Editing an antibody Fv against a Mesorhizobium XRE family regulator

A phenylalanine on a helix, with arginines to either side, marks this site on an XRE family transcriptional regulator from an unclassified Mesorhizobium. The sequence shown may be one domain of the protein. All structures and binding outcomes here come from computation, and none has been measured.

Target: MIDEFDLSQQRRAMFALQHERRRIAMPISDMELKSGVAMNSFYAWHGGLREPTLGCLVAVAQTLGFDIIMRRRKA

Starting Fv: VH: QVQLVQSGAEVKKPGSSVKVSCKASGGIFRDDIISWVRQAPGQGLEWMGSISVLYGKANYAQKFQGRVTITADESTSTAYMELSSLRSEDTAVYYCAREGYYGFEHWGQGTLVTVSS VL: DIQMTQSPSSVSASVGDRVTITCRASQGIYDFLNWYQQKPGKAPKLLIYAANDLDSGVPSRFSGSGSGTDFTLTISSLQPEDFATYYCQQDLNWPTFGQGTKVEIK

Modelled complex:
């Protein structure tokens, strides 16, 4: 299981979040309620139609058990 | 590497049930989503249902609701699909597949189920 | 119940030809579209995910395009090992597959 995803690869990261929702069997309505983000917005992030605001991305990620962190790049 | 190994071919009579097994190896089974997809001879692929192993929660295609039961046993790393009230049109190869982040990445070898009188 | 319609049902082509297969969804599915290759007697194999990203180890002659409702799989130069049936599959909701496109090599 992959525990970390590179947000610079937005589409791949968004698909990982969708997979996690399915893995923990979270209904769409629960996802929307807990994150405050409509699923249509979340789906639009996958195709690049819209980019998430940081706050919305954090809300979705934390709802699904992920943290978002800034890590210093290694030399 | 994930491997999915299915139980052997079966011949069944109309009205009976069949239970196909899918043993997973090479991963952490409780993290898996296992799907069942069938293919009748000369026909396309048809999704039957999936199970979230962690929560033991299955979801089924409407066509099979009421006839299919999908379960998982963490102690043996094995998923099961049981189809009841079999008819001749249920003759098909039944596949299990592991849902990855991007579609169905790993498939079992398939199990031929033949329903004939 | 998102219906996926593929065309053509079959295509007969020569080695080296460009082959194009289309897939249409009954409603918008963004880029939640996967392509599979299946050879006789074998399980399907994932080729393309997210409409246009190649799975690991898939030859670069395969490409995908499209978003929304209309999607295309292209084989830029058909090889003998590409004789197979190809399926699209939507991954927005509960999966559904197209009916398949058989590629025959003359």

Binder residues carry H: for the heavy chain or L: for the light chain, and target residues have no prefix. Numbering runs sequentially along each chain. In the starting model, that phenylalanine, F15, meets both binder chains, while R11, R22 and R23 pair with acidic side chains. Each candidate is made from, and compared with, the best design so far, called the working design.

The first candidate, L:Y30->F, has a neutral predicted effect on binding. This CDR-L1 ring stays against Y43 and A44 and exchanges contact with L49 for N40. Its hydroxyl appears dispensable here, and the working design keeps tyrosine.

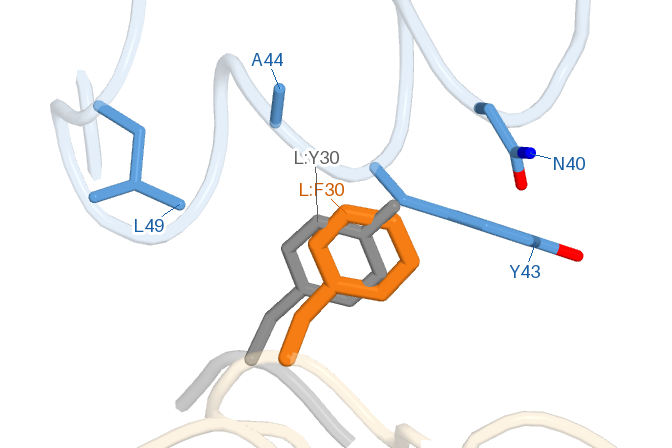
L:Y30->F beside N40, Y43, A44 and L49, with the old side chain gray, the new one orange and target residues blue. The close-ups each come from a single predicted structure, whose polar contacts are dashed; some don't hold up in repeat predictions, and the text doesn't count them.

Engagement of the target by the H:I33->N variant is predicted to wane. In CDR-H1, isoleucine rests against H19, R22 and R23. Asparagine keeps R23 and hydrogen bonds to the R22 backbone but loses H19, while L:F32 picks up Q18. The polar bond seems a poor substitute for nonpolar packing, so isoleucine stays.

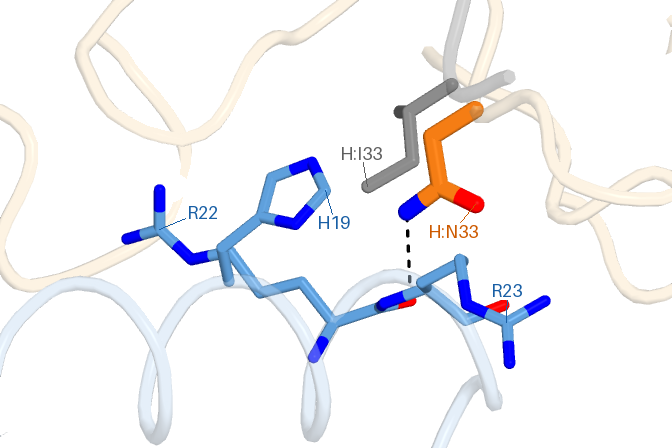
H:I33->N with H19, R22 and R23.

If H:L54->N/H:Y101->A is made, binding is likely to be far poorer, and no reliable complex emerges from the prediction. H:L54 in CDR-H2 only grazes R23, whereas H:Y101 in CDR-H3 covers I2, F5, A16 and H19. Removing that ring is the more plausible cause, although the edits are not tested separately. Neither is kept.

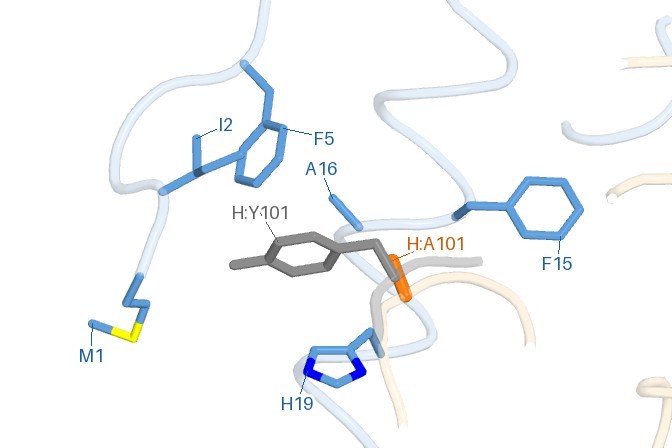
H:Y101->A, superimposed on the earlier design's pose, near I2, F5, A16 and H19.

For H:Y101->I, the predicted effect on binding is favorable. Isoleucine retains F5, A16 and H19, gives up I2 and gains F15. This largely nonpolar patch does not seem to need an aromatic ring, and a compact, branched side chain may fit it better. The candidate becomes the working design.

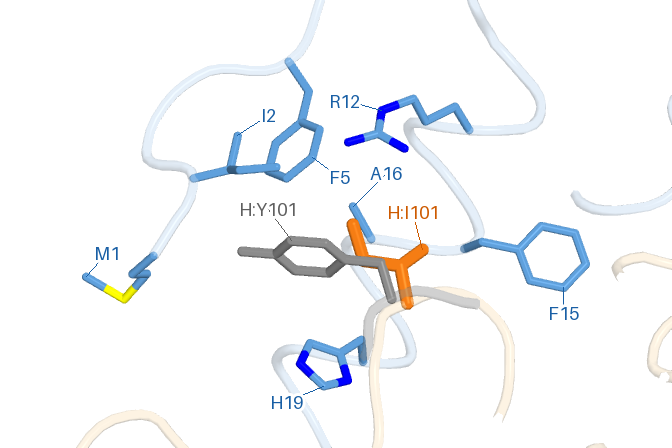
H:Y101->I among I2, F5, F15, A16 and H19.

With L:L92->Y, modelled engagement weakens. Both side chains pack against Y43, but the hydrogen bonds from this CDR-L3 backbone to Q18 and R22 disappear. The larger ring may shift the loop without adding useful contact. Leucine is retained.

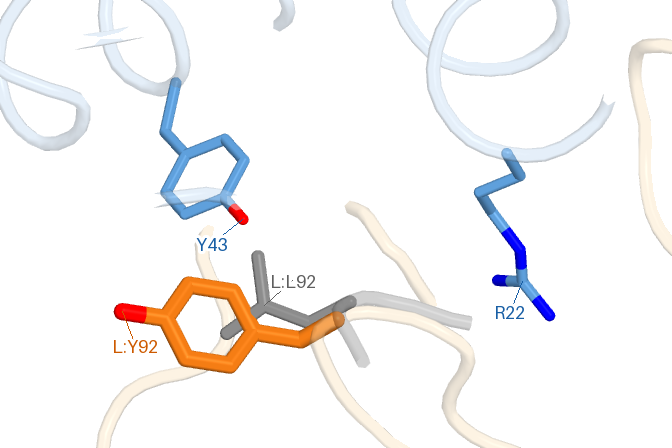
L:L92->Y near R22 and Y43.

If H:I33->G is made, binding is expected to be much poorer, and the Fv can no longer be placed with confidence. Glycine removes the side chain lying on R22 and R23 and may also loosen CDR-H1. As with asparagine, the result suggests a need for nonpolar bulk, and the edit is dropped.

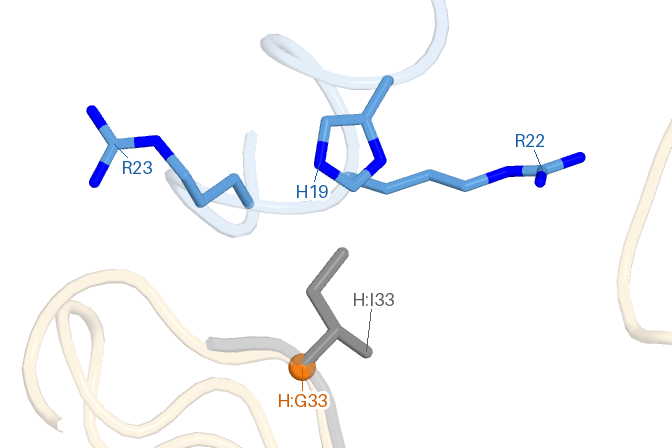
H:I33->G, superimposed on the earlier design's pose, with H19, R22 and R23.

The edit L:D55->Q is computed to be neutral for binding. Neither residue at this CDR-L2 position makes a lasting contact with the target, so its charge probably matters little. The working design is unchanged.

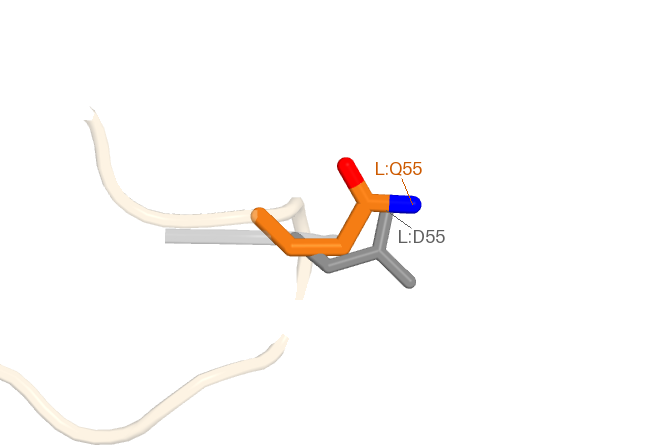
L:D55->Q, with no target residue close enough to draw.

Engagement by the L:N52->D/L:P95->F variant is predicted to intensify. In CDR-L2, an asparagine that only brushes R11 becomes an aspartate that forms a salt bridge with it. In CDR-L3, phenylalanine reaches R22, where proline has no stable contact. L:D31 also gains F15 and L:A50 packs against R11, though L:L92 loses its backbone bond to R22. Charge pairing and a ring against arginine are both plausible gains, and their shares cannot be separated. Both edits enter the working design.

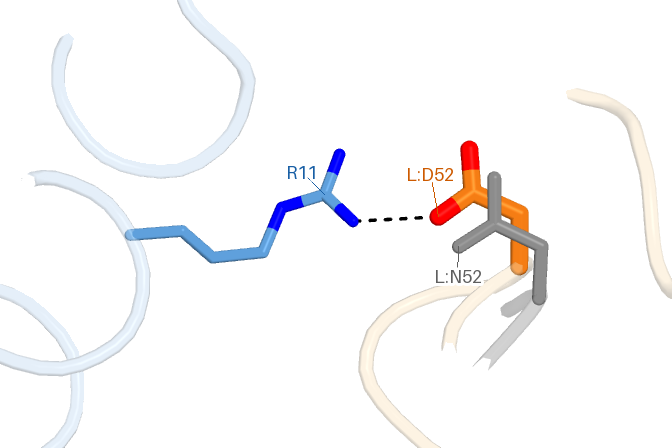
L:N52->D beside R11.

If H:I33->M/L:F32->R is made, binding is likely to be far poorer. Methionine preserves the contacts with H19, R22 and R23. The CDR-L1 arginine still lies against F15 and Y43, reaches Q18 and hydrogen bonds to H46, but it brings positive charge close to R22. The H:D31 salt bridge to R23 is lost, as is packing by L:Y30 on A44 and L:A50 on R11. Repulsion is a reasonable suspect, though methionine may contribute, and the pair is discarded.

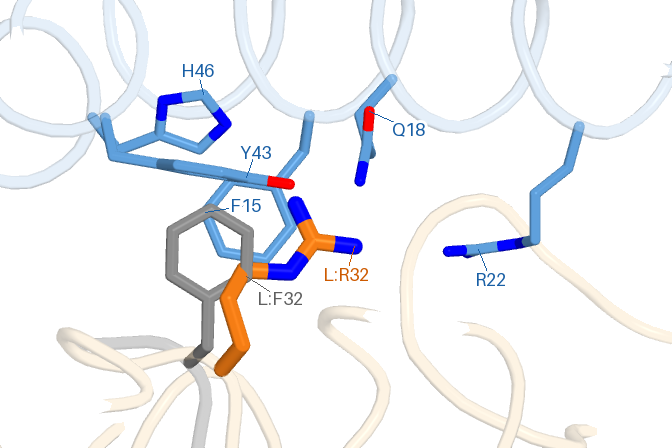
L:F32->R among F15, Q18, R22, Y43 and H46.

The predicted effect of L:D31->N is favorable. This CDR-L1 residue gives up its salt bridge to R11 and keeps F15, while gaining packing against H46 and a hydrogen bond to its backbone. L:D53 now packs against R11 as well. With L:D52 and L:D53 already serving that arginine, an amide able to donate a hydrogen bond may be worth more than another carboxylate. The edit joins the working design.

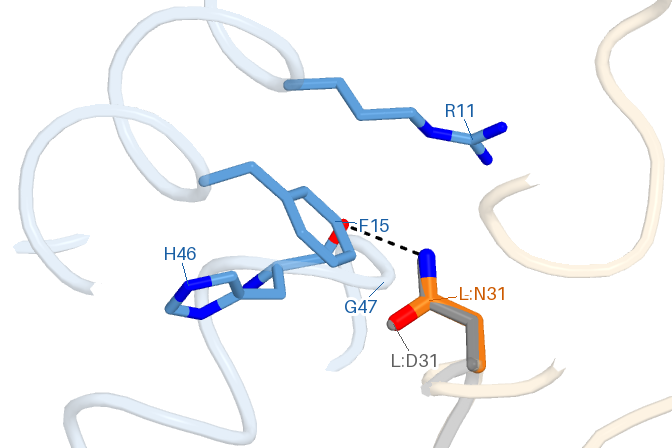
L:D31->N with R11, F15, H46 and G47.

Engagement by the H:Y102->S/L:L92->F variant declines in the prediction. The CDR-H3 tyrosine packs against R12 and F15 and hydrogen bonds to the R12 backbone, whereas serine keeps only F15. Phenylalanine meets Y43 as leucine does, and L:A50 and L:D53 stop packing against R11. Losing R12 may be costly, but the earlier ring at L:92 also fared poorly, so either edit could be responsible. Neither is adopted.

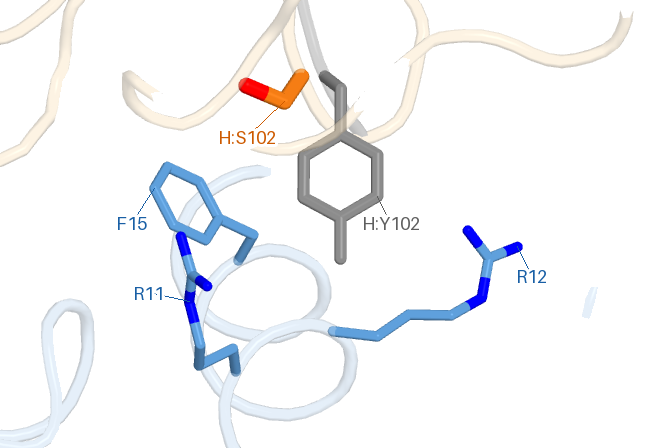
H:Y102->S near R11, R12 and F15.

If H:L54->Q/L:N31->Q is made, binding is expected to be poorer. H:Q54 gains a hydrogen bond to R23, and L:Q31 bonds to R11 but abandons F15 and H46. Packing on R11 by L:A50 and L:D53, and on R22 by L:F95, also goes. The longer amide may be unable to reproduce the fit of asparagine, although the pairing leaves this uncertain. Both edits are set aside.

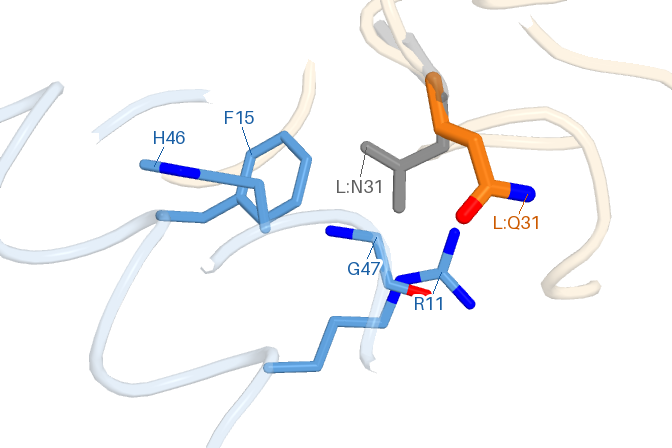
L:N31->Q with R11, F15, H46 and G47.

For H:S50->L, the computed effect is neutral. The CDR-H2 serine is only marginally in contact with R22, and leucine finds no consistent partner. L:W94 and L:F95 lose R22 while H:D31 gains a bond to the M1 backbone, changes that may offset each other. Serine stays.

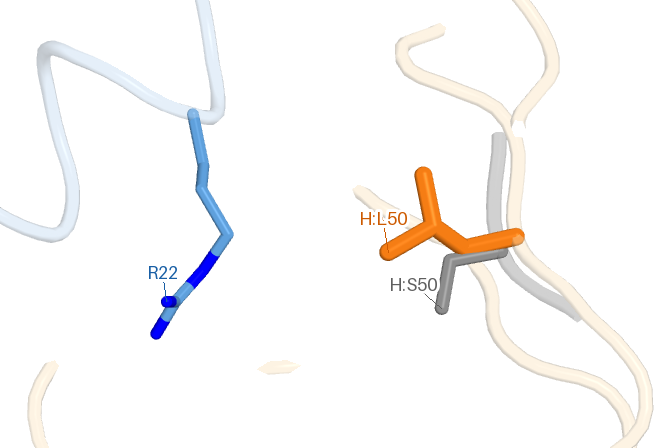
H:S50->L near R22.

The H:L54->I/H:Y102->P variant is predicted to engage the target less well. Isoleucine remains at the fringe of R23. Proline, like serine before it, keeps F15 but loses R12, and L:A50 and L:D53 again stop packing against R11. The recurring pattern points toward the tyrosine without isolating it, and the pair is not kept.

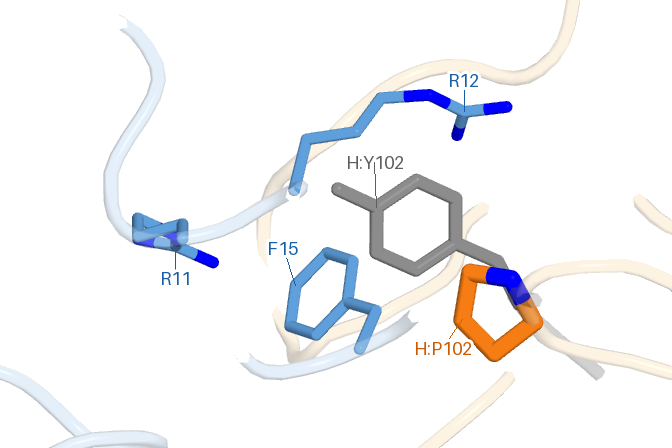
H:Y102->P near R11, R12 and F15.

If H:I101->L is made, binding is likely to be comparable. Leucine holds A16 and H19 and trades F5 and F15 for R12. H:Y102 loses its R12 contacts, and L:N31 its packing on H46. The contacts do not explain why these losses cost so little, but either branched side chain appears acceptable. Isoleucine remains.

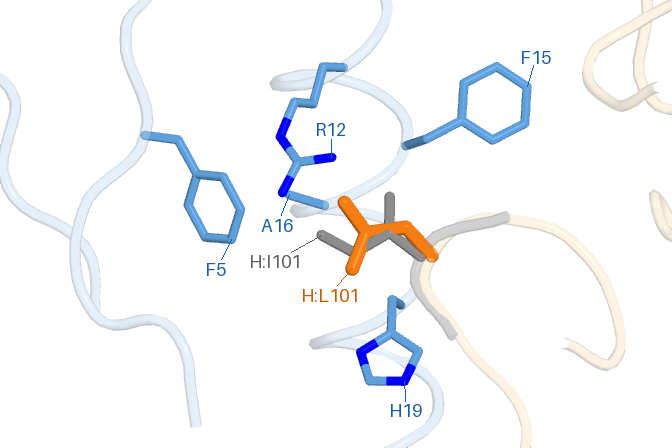
H:I101->L among F5, R12, F15, A16 and H19.

The edit H:G100->D is predicted to be neutral for binding. Both residues at this CDR-H3 position merely skim H19, and the new carboxylate forms no salt bridge. L:D91 gains a backbone bond to R22 as L:N31 loses packing on H46. An unpaired charge seems to offer little, and glycine is retained.

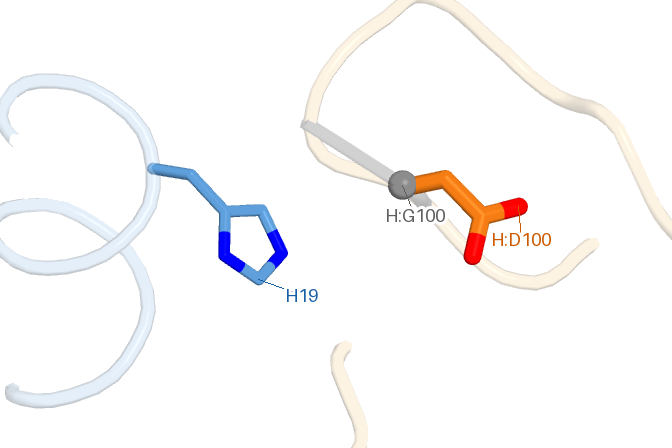
H:G100->D beside H19.

With L:F32->W, predicted engagement wanes. Tryptophan keeps F15, Y43 and H46, adds Q18, and hydrogen bonds to H46 and the Y43 backbone. However, L:Y30 loses a hydrogen bond to N40 and L:N31 loses F15. The larger ring may gain its contacts by displacing its CDR-L1 neighbors, so phenylalanine stays.

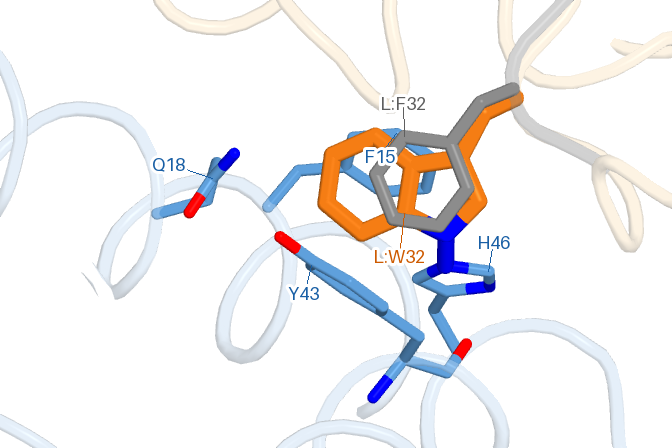
L:F32->W among F15, Q18, Y43 and H46.

If H:S50->Y/L:N31->D is made, binding is expected to be far poorer. Tyrosine packs against R22, but L:W94 and L:F95 lose that contact. Aspartate restores the R11 salt bridge at the expense of H46, and L:D53 stops packing against R11. The reversion undoes an earlier predicted gain, and tyrosine may add crowding around R22. Neither edit is carried forward.

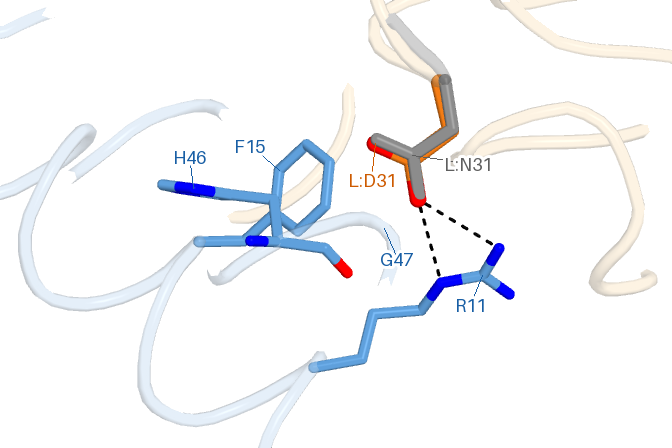
L:N31->D with R11, F15, H46 and G47.

The best design overall carries H:Y101->I/L:D31->N/L:N52->D/L:P95->F. It is predicted to bind far better than the starting Fv, and its interface is modelled with confidence.

Final Fv: VH: QVQLVQSGAEVKKPGSSVKVSCKASGGIFRDDIISWVRQAPGQGLEWMGSISVLYGKANYAQKFQGRVTITADESTSTAYMELSSLRSEDTAVYYCAREGIYGFEHWGQGTLVTVSS VL: DIQMTQSPSSVSASVGDRVTITCRASQGIYNFLNWYQQKPGKAPKLLIYAADDLDSGVPSRFSGSGSGTDFTLTISSLQPEDFATYYCQQDLNWFTFGQGTKVEIK

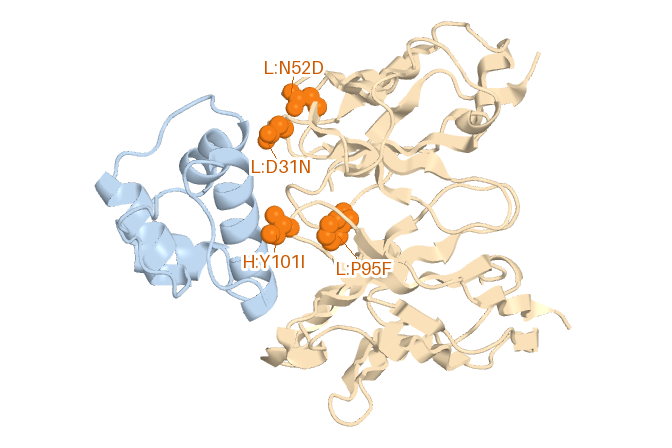
The final complex, with the target pale blue, the binder pale orange and side chains that differ from the start shown as orange spheres.

For this target, the predictions favor well-fitted nonpolar side chains combined with acids that meet its arginines directly. The patch around F5, F15, A16 and H19 suits isoleucine or leucine at H:101, and H19, R22 and R23 suit isoleucine at H:33. Tyrosine at H:102 spans R12 and F15, though its value is inferred only from paired edits. Y43 is served by an aromatic ring at L:30, phenylalanine at L:32 and leucine at L:92. In the favored arrangement, L:D52 and L:D53 pair with R11, leaving asparagine at L:31 to bond to the H46 backbone. H:D31 pairs with R23, and H:E99 with R22, which also lies against the rings of L:W94 and L:F95.

The predictions argue against small or polar replacements at H:33 and against enlarging L:32 or L:92. Less directly, they discourage stripping the side chains from H:101 or H:102 and placing positive charge near R22. An extra hydrogen bond or salt bridge is not favored in itself, particularly when it comes at the cost of neighboring contacts.